# Nanobody design against the chaperone DnaJ

The target is the molecular chaperone DnaJ from Betaproteobacteria.

Target sequence: MSQQTAQGYRVACPRCAGTGRVDRHANVRGGVCFACGGSGYRVQKTAPAAPARRFAVSACARRTGELVSPVFWLMAKTERAALTKARAQISKGTGYDPATVTVQPSN

Starting nanobody (VHH), numbered sequentially rather than by an antibody scheme: QVQLQESGGGLVQPGGSLRLSCAASGDIDRFDVLGWYRQSPGKQRELVATIFRGGKTNHVYSVKGRFTISRENAKNAWYLQMNSLKPEDTGVYYCHAPDPYGGESWGQGTQVTVSS

Computed backbone of the complex, before any changes:
């Protein structure tokens, strides 16, 4: 989890995944992560990329117009990226009408 | 027009397995996405799993690792292998494949009951 500070953004240390500990160091310095010195984070100047989230994809059947909600799920960082991915999965001449594709955040 | 027929439902003990089949009357390779849905009493129909043209699959969280969707283009069929069944999996299971050339393609459903 990132936090903005005066020195930049704290992001989870990739070596220890934010715990500050690494099991193979347990008998040396109490398992402290050498990459972050036990803090569990590193600082970077730019905001970390937003994590991908799940989107439910809906579309209408091409012939009948029936809405199917959802048709499938996908992961994307933004709704716009989700929509682009969803349309790419639905090709012309298939069962779903690409013009009717919508996406919404899904748990 | 394409017709879909589910089979393979039944009564099973918790921890048991079932294999659902969806037989289509036409070529399934033309569909973008093939799906299995389920409906429990008093709830809305929910998507369980999908398989894309080319074989990529998605499964809802609650069945990941237990259920596997698959397809057999040569038989115009797709399947849902259901392992480690739980009472929460009880419901009517439907297959779905919209047909760009014909009719709407929901099956009539097959009952799955998981009870001790």
């Amino acid at each position: 989890m990132s936090q903005q500070t005066a020195q930049g953004y704290r992001v989870a240390c990739p070596r220890c995944a934010g715990t500050g500990r690494v099991d193979r160091h347990a008998n040396v310095r109490g398992g402290v992560c050498f990459a972050c010195g036990g803090s569990g984070y590193r600082v970077q100047k730019t905001a970390p990329a937003a994590p991908a989230r799940r989107f439910a994809v809906s579309a209408c059947a091409r012939r009948t117009g029936e809405l199917v909600s959802p048709v499938f799920w996908l992961m994307a960082k933004t709704e716009r990226a989700a929509l682009t991915k969803a349309r790419a999965q639905i090709s012309k001449g298939t069962g779903y009408d690409p013009a009717t594709v919508t996406v919404q955040p899904s748990n | 027009q394409v017709q879909l027929q589910e089979s393979g439902g039944g009564l099973v003990q918790p921890g048991g397995s079932l294999r659902l089949s969806c037989a289509a009357s036409g070529d399934i390779d033309r569909f973008d996405v093939l799906g299995w849905y389920r409906q429990s009493p008093g709830k809305q129909r929910e998507l369980v799993a999908t398989i894309f043209r080319g074989g990529k699959t998605n499964h809802v969280y609650s069945v990941k690792g237990r259920f596997t969707i698959s397809r057999e283009n040569a038989k115009n069929a797709w399947y849902l292998q259901m392992n480690s069944l739980k009472p929460e999996d009880t419901g009517v299971y439907y297959c779905h494949a919209p047909d760009p050339y014909g009719g709407e393609s929901w099956g009539q459903g097959t009952q799955v009951t998981v009870s001790s």

Every structure and binding outcome here comes from computation rather than experiment.

## Trial 1: p.Phe52Met

The starting nanobody is the first baseline. Its Phe52, in CDR2, rests against target Phe72 and Gln89. The sequence containing p.Phe52Met is predicted to bind far more loosely.

No reliable bound arrangement emerges. Methionine is hydrophobic but flexible, so it probably cannot stand in for a flat ring beside target Phe72. The baseline keeps Phe52.

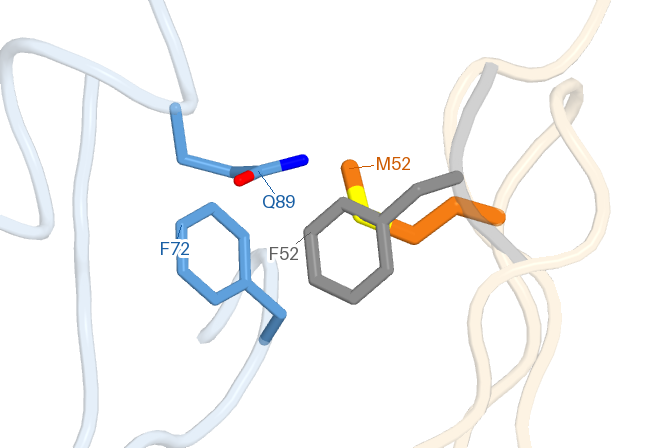
Close-up of p.Phe52Met, with the old side chain in gray, the new one in orange and target Phe72 and Gln89 in blue. Each close-up shows one of several predicted models, with close polar atoms joined by dashes; only those that persist from model to model count as bonds in the text.

## Trial 2: p.Asp32Arg and p.Thr50Ala

Binder Asp32, in CDR1, hydrogen-bonds to target Ser91 and lies against Thr94, while binder Thr50, in CDR2, contacts target Phe72. With p.Asp32Arg and p.Thr50Ala, predicted affinity falls sharply.

The variant cannot be placed on the target with confidence, and both replacements are dropped. The bulky charge reversal may disrupt a polar contact, or alanine may leave a gap beside target Phe72; the trial cannot separate these effects.

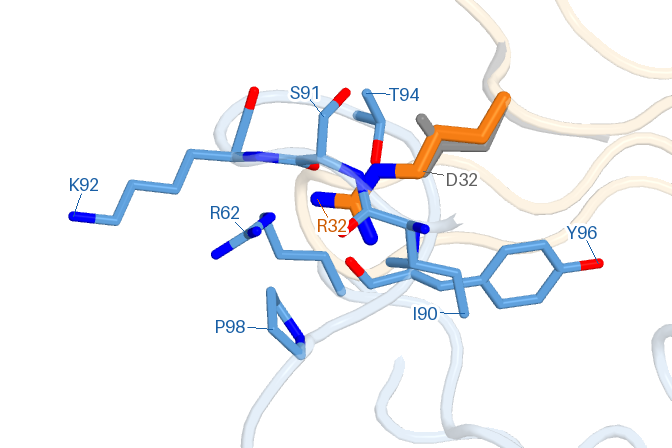
The p.Asp32Arg replacement, overlaid on the earlier pose, near target residues including Ser91, Lys92 and Thr94.

## Trial 3: p.Phe52Ile and p.Pro98Val

Binder Phe52 meets target Phe72 and Gln89, and binder Pro98, in CDR3, sits against target Gly95 and Tyr96. In complex with the target, the variant with p.Phe52Ile and p.Pro98Val is computed to bind much less favorably than the baseline.

It has no dependable binding position and is discarded. Both sites stay hydrophobic, which suggests that shape or backbone restraint matters at one or both.

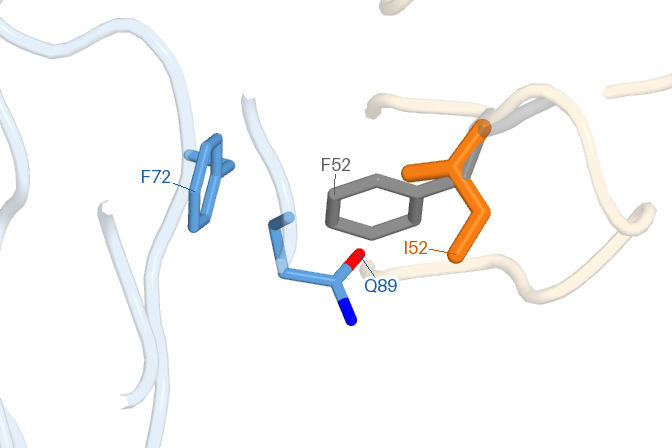
The p.Phe52Ile replacement, overlaid on the earlier pose, with target Phe72 and Gln89.

## Trial 4: p.Pro98Leu

Here only binder Pro98 changes, at its contact with target Gly95 and Tyr96. After p.Pro98Leu, the binder is expected to bind far more loosely.

The modelled complex is too uncertain to assign contacts. Proline restricts its own backbone and offers a compact ring, so it may both shape CDR3 and fit closely against this target loop. Pro98 stays in the baseline.

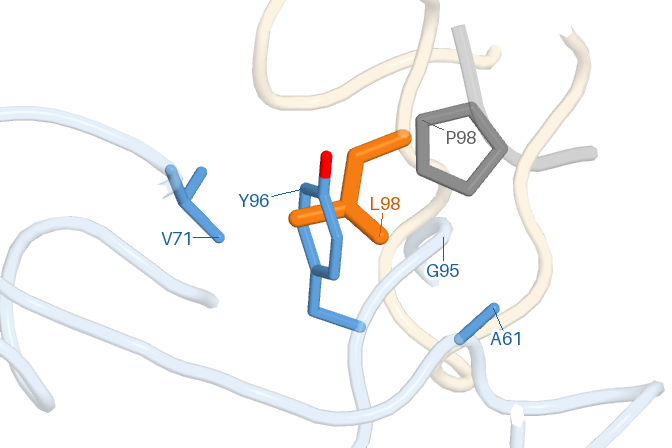
The p.Pro98Leu replacement, overlaid on the earlier pose, with target Ala61, Val71, Gly95 and Tyr96.

## Trial 5: p.Thr50Tyr

Binder Thr50 is a small polar residue lying against target Phe72. The sequence containing p.Thr50Tyr is predicted to bind more loosely.

No convincing complex emerges, and Thr50 is retained. Tyrosine could in principle pair with the target's aromatic ring, but it is probably too large for this space.

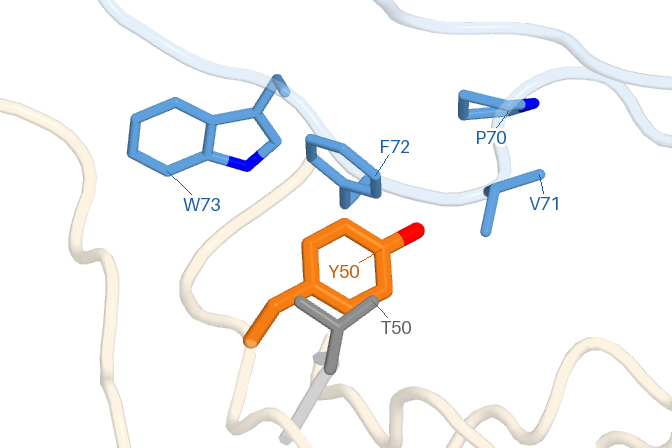
Close-up of p.Thr50Tyr with target Pro70, Val71, Phe72 and Trp73.

## Trial 6: p.Thr57Ala and p.Gly103Tyr

Neither binder Thr57, in CDR2, nor Gly103, in CDR3, touches the target consistently. With p.Thr57Ala and p.Gly103Tyr, computed affinity falls steeply.

The binder's placement becomes uncertain, and the pair is set aside. The old residues' contacts do not explain this. CDR3 may need the flexibility or small size of glycine, although an effect of Ala57 cannot be excluded.

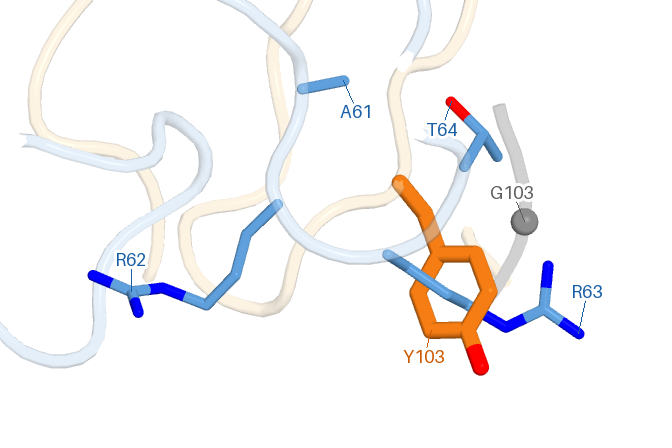
The p.Gly103Tyr replacement, overlaid on the earlier pose, with target Ala61, Arg62, Arg63 and Thr64.

## Trial 7: p.Arg30Ser and p.Pro100Ser

Binder Arg30, in CDR1, only grazes target Thr94, while binder Pro100, in CDR3, rests on target Thr94 and Gly95. In simulations, the variant with p.Arg30Ser and p.Pro100Ser is predicted to bind more favorably than the baseline.

Ser30 brushes target Gly93 and Thr94, and the backbone of Ser100 hydrogen-bonds to target Arg63. New hydrogen bonds also join binder Asp32 to target Gln89 and binder Asn58 to the backbone of target Trp73, while binder Leu47 loses contact with target Phe72.

Removing this proline may let CDR3 settle differently, and removing arginine may ease repulsion from a basic target surface. Neither can be credited alone, and both enter the baseline.

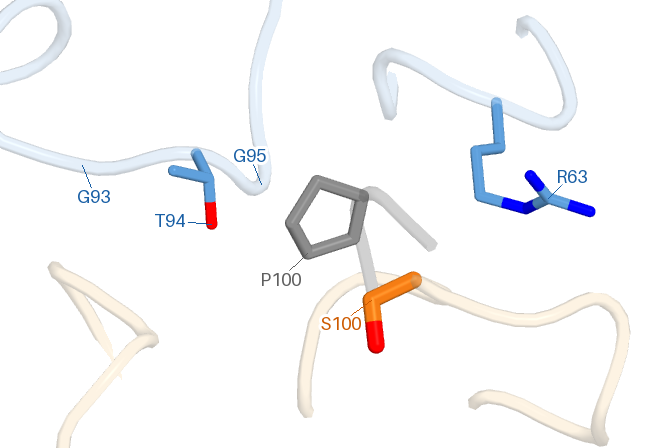
Close-up of p.Pro100Ser with target Arg63, Gly93, Thr94 and Gly95.

## Trial 8: p.Val33Ile and p.Glu104Gln

In the new baseline, binder Val33, in CDR1, contacts target Val71 and Phe72. Binder Glu104, in CDR3, has no lasting partner on the target. After p.Val33Ile and p.Glu104Gln, the binder is expected to bind tighter.

Ile33 keeps valine's contacts and also reaches target Tyr96, while Gln104 lies against target Ala61, Glu66, Val68 and Tyr96. The backbone of binder Tyr101 hydrogen-bonds to target Arg63, and binder Gly102 pairs backbone to backbone with target Arg62 and Arg63. Hydrogen bonds are lost from binder Arg53, His96 and Trp106 to the target's Lys92 backbone, Tyr96 and Glu66, respectively.

Isoleucine's extra carbon plausibly fills hydrophobic space, and neutral glutamine may approach target Glu66 more easily than glutamate does. Their separate contributions are unknown, and both are carried forward.

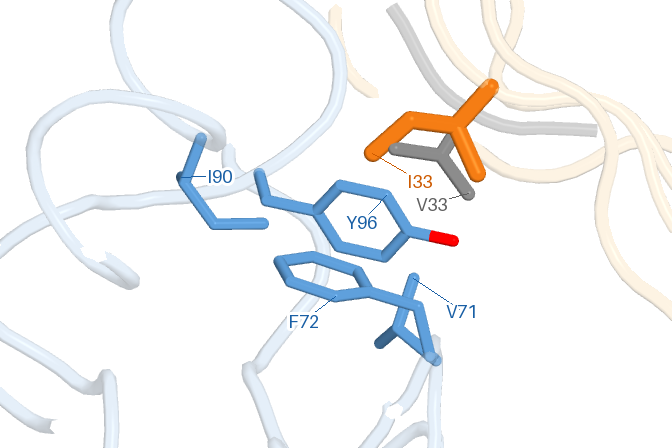
Close-up of p.Val33Ile with target Val71, Phe72, Ile90 and Tyr96.

## Trial 9: p.Thr57Ala and p.Gly103Arg

Binder Thr57 still makes no persistent contact, while binder Gly103 now skims target Arg63, Thr64 and Gly95. The sequence containing p.Thr57Ala and p.Gly103Arg is predicted to bind much more loosely.

Ala57 finds no partner, and Arg103 only grazes target Arg63. Binder Asp32 and Ile33 gain contact with target Thr94, but binder Pro98 leaves target Gly95, and binder Gly102 loses its backbone bond to target Arg62. This pattern suggests a displaced CDR3. Neither replacement is kept.

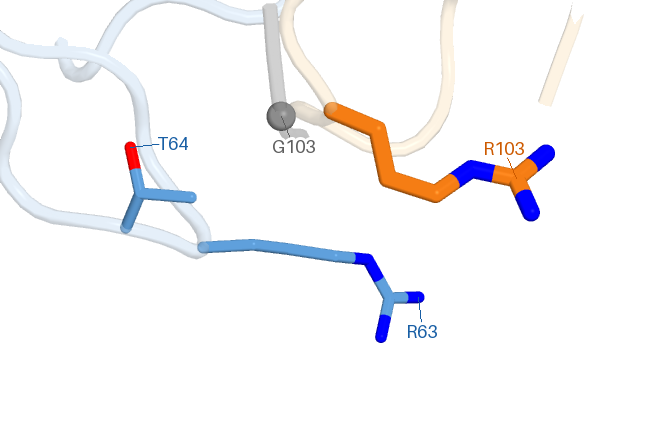
Close-up of p.Gly103Arg with target Arg63 and Thr64.

## Trial 10: p.Thr50Ile and p.Tyr101Leu

Binder Thr50 hydrogen-bonds to the backbone of target Val71 and touches Phe72. Binder Tyr101, in CDR3, bonds through its own backbone to target Arg63. With p.Thr50Ile and p.Tyr101Leu, predicted affinity drops a long way.

Ile50 still touches target Phe72 but has no hydroxyl for the hydrogen bond, and Leu101 makes no sustained contact. Either lost bond could contribute to the decline. The baseline is unchanged.

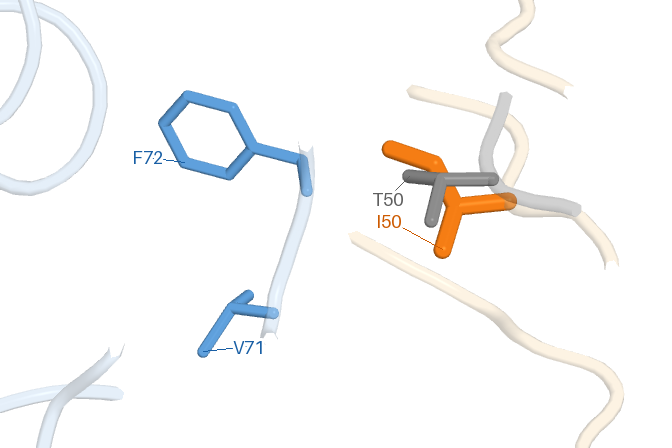
Close-up of p.Thr50Ile with target Val71 and Phe72.

## Trial 11: p.Gly103Arg

Binder Gly103, in light contact with target Arg63, Thr64 and Gly95, is now replaced on its own. In simulations, the p.Gly103Arg variant is predicted to bind far less favorably than the baseline.

Arg103 has no steady partner. Binder Asp32 gains a hydrogen bond to the backbone of target Thr94, but binder Pro98 again parts from target Gly95, and binder Gly102 loses its bond to target Arg62. Arginine thus does the damage even without p.Thr57Ala. A large side chain probably distorts the loop, and positive charge near the target's arginines may add to the cost. Gly103 stays.

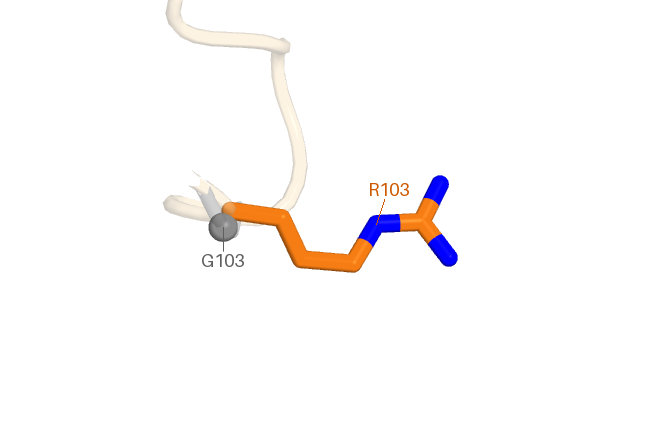
Close-up of p.Gly103Arg, with the old binder overlaid on the new pose and no target residue near enough to draw.

## Trial 12: p.Ile33Tyr and p.Phe52His

Binder Ile33 nestles against target Val71, Phe72 and Tyr96, and binder Phe52 against target Phe72 and Gln89. After p.Ile33Tyr and p.Phe52His, the binder is expected to bind far more loosely.

No trustworthy bound structure results, and both replacements are dropped. Each alters a partner of target Phe72: tyrosine may crowd the site, while histidine offers a smaller, more polar ring. Either could be responsible.

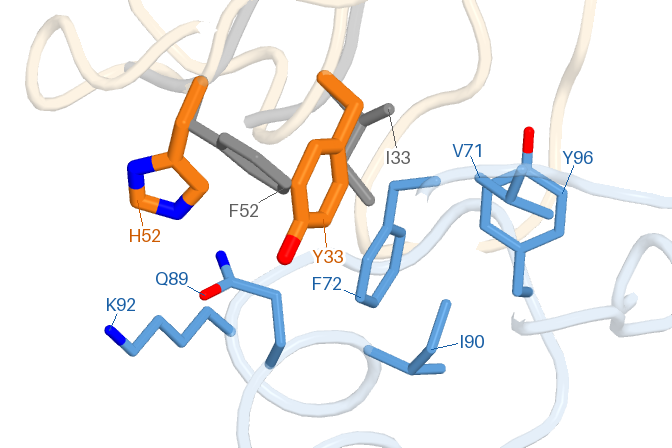
The p.Ile33Tyr and p.Phe52His replacements, overlaid on the earlier pose, with target residues including Val71, Phe72, Gln89 and Tyr96.

## Trial 13: p.Ile33Arg

Binder Ile33 alone is replaced, where it meets target Val71, Phe72 and Tyr96. The sequence containing p.Ile33Arg is predicted to bind much more loosely.

Its position on the target is unresolved. A long, charged side chain is probably costly to bury among these largely nonpolar residues. The baseline keeps Ile33.

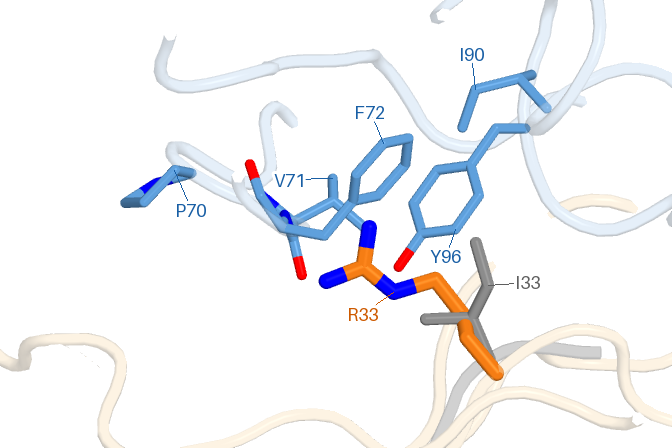
The p.Ile33Arg replacement, overlaid on the earlier pose, with target Pro70, Val71, Phe72, Ile90 and Tyr96.

## Trial 14: p.Asn58Glu and p.Pro98Glu

Binder Asn58, in CDR2, lies against target Trp73 and hydrogen-bonds to its backbone. Binder Pro98 contacts target Gly95 and Tyr96. With p.Asn58Glu and p.Pro98Glu, expected affinity falls sharply.

The variant finds no well-defined binding mode and is not kept. Glutamate lacks both asparagine's side-chain hydrogen-bond donor and proline's rigidity, and burying its charge could be unfavorable at either site.

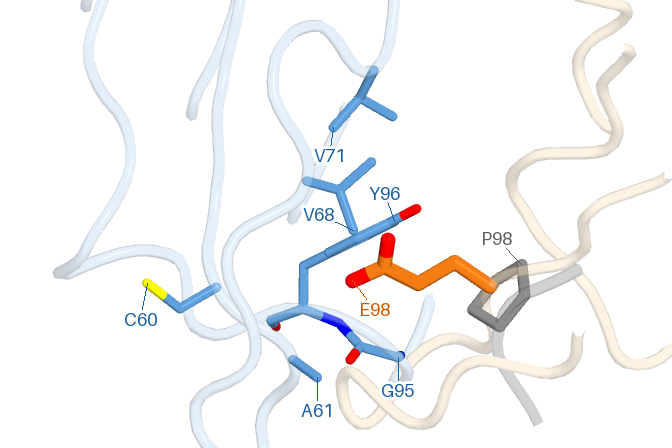
The p.Pro98Glu replacement, overlaid on the earlier pose, with target residues including Val68, Val71, Gly95 and Tyr96.

## Trial 15: p.Leu34Met

Binder Leu34, in CDR1, makes no regular contact with the target. In simulations, the p.Leu34Met variant is predicted to bind more favorably than the baseline.

Met34 also has no regular target contact, so contacts do not explain the gain. This position usually faces a nanobody's core, where methionine might adjust the support for neighboring Ile33. The replacement joins the baseline.

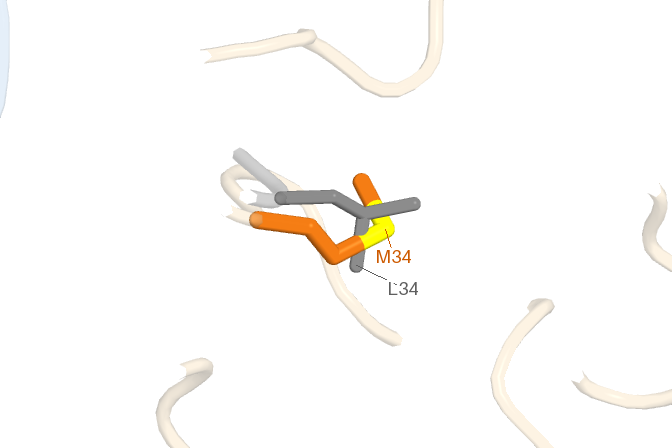
Close-up of p.Leu34Met, with no target residue near enough to draw.

## Trial 16: p.Pro98Ile

Binder Pro98 still rests on target Gly95 and Tyr96. After p.Pro98Ile, the binder is expected to bind far more loosely.

Ile98 keeps those contacts and adds target Ala61, so lost contacts are not the explanation. As with leucine, the likelier cause is the loss of proline's compact shape or backbone restraint. Pro98 is retained.

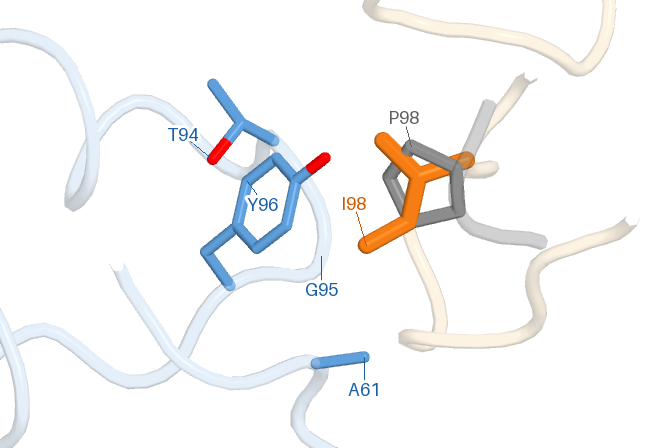
Close-up of p.Pro98Ile with target Ala61, Thr94, Gly95 and Tyr96.

## The best design

The best design is the baseline from trial 15, carrying p.Arg30Ser, p.Val33Ile, p.Leu34Met, p.Pro100Ser and p.Glu104Gln. It is predicted to bind far better than the start, and its interface is modelled with confidence.

Final sequence: QVQLQESGGGLVQPGGSLRLSCAASGDIDSFDIMGWYRQSPGKQRELVATIFRGGKTNHVYSVKGRFTISRENAKNAWYLQMNSLKPEDTGVYYCHAPDSYGGQSWGQGTQVTVSS

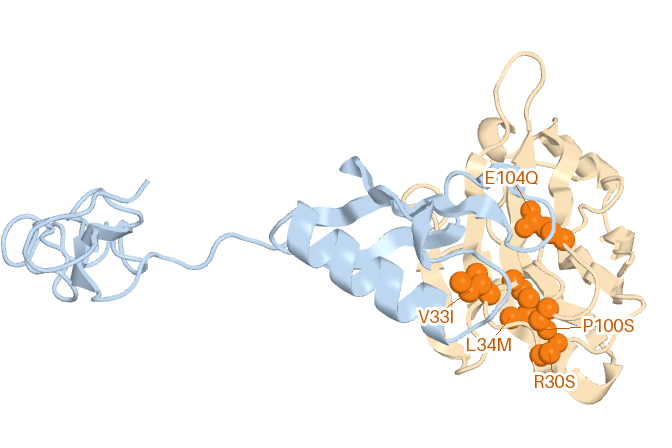
The whole final complex, with the target in pale blue, the binder in pale orange and side chains that differ from the start as orange spheres.

## What this target wants from a binder

The predictions favor close hydrophobic packing along target Val68 to Trp73 and against Tyr96, supported by hydrogen bonds. Around target Phe72, the favored binder residues are medium-sized aliphatic Ile33, aromatic Phe52 and small, hydroxyl-bearing Thr50. Binder Tyr37, Thr50 and Asn58 bond to the target backbone at Pro70, Val71 and Trp73, respectively, while binder Leu47, Val60 and His96 extend the packing.

Polar partners complete the modelled interface. Binder Asp32 bonds to target Gln89, the backbone of binder His59 to target Arg54, and the binder's neutral donors Gln104 and Trp106 to target Glu66.

In the binder's loops, the predictions favor Pro98 against target Gly95 and Tyr96, glycine at 103, methionine at 34, and serines at 30 and 100, which are tested only together. They disfavor arginine at 33, a bulky ring at 50, loss of the phenyl ring at 52, and the substitutes tried for Pro98 and Gly103, even one that touches more of the target.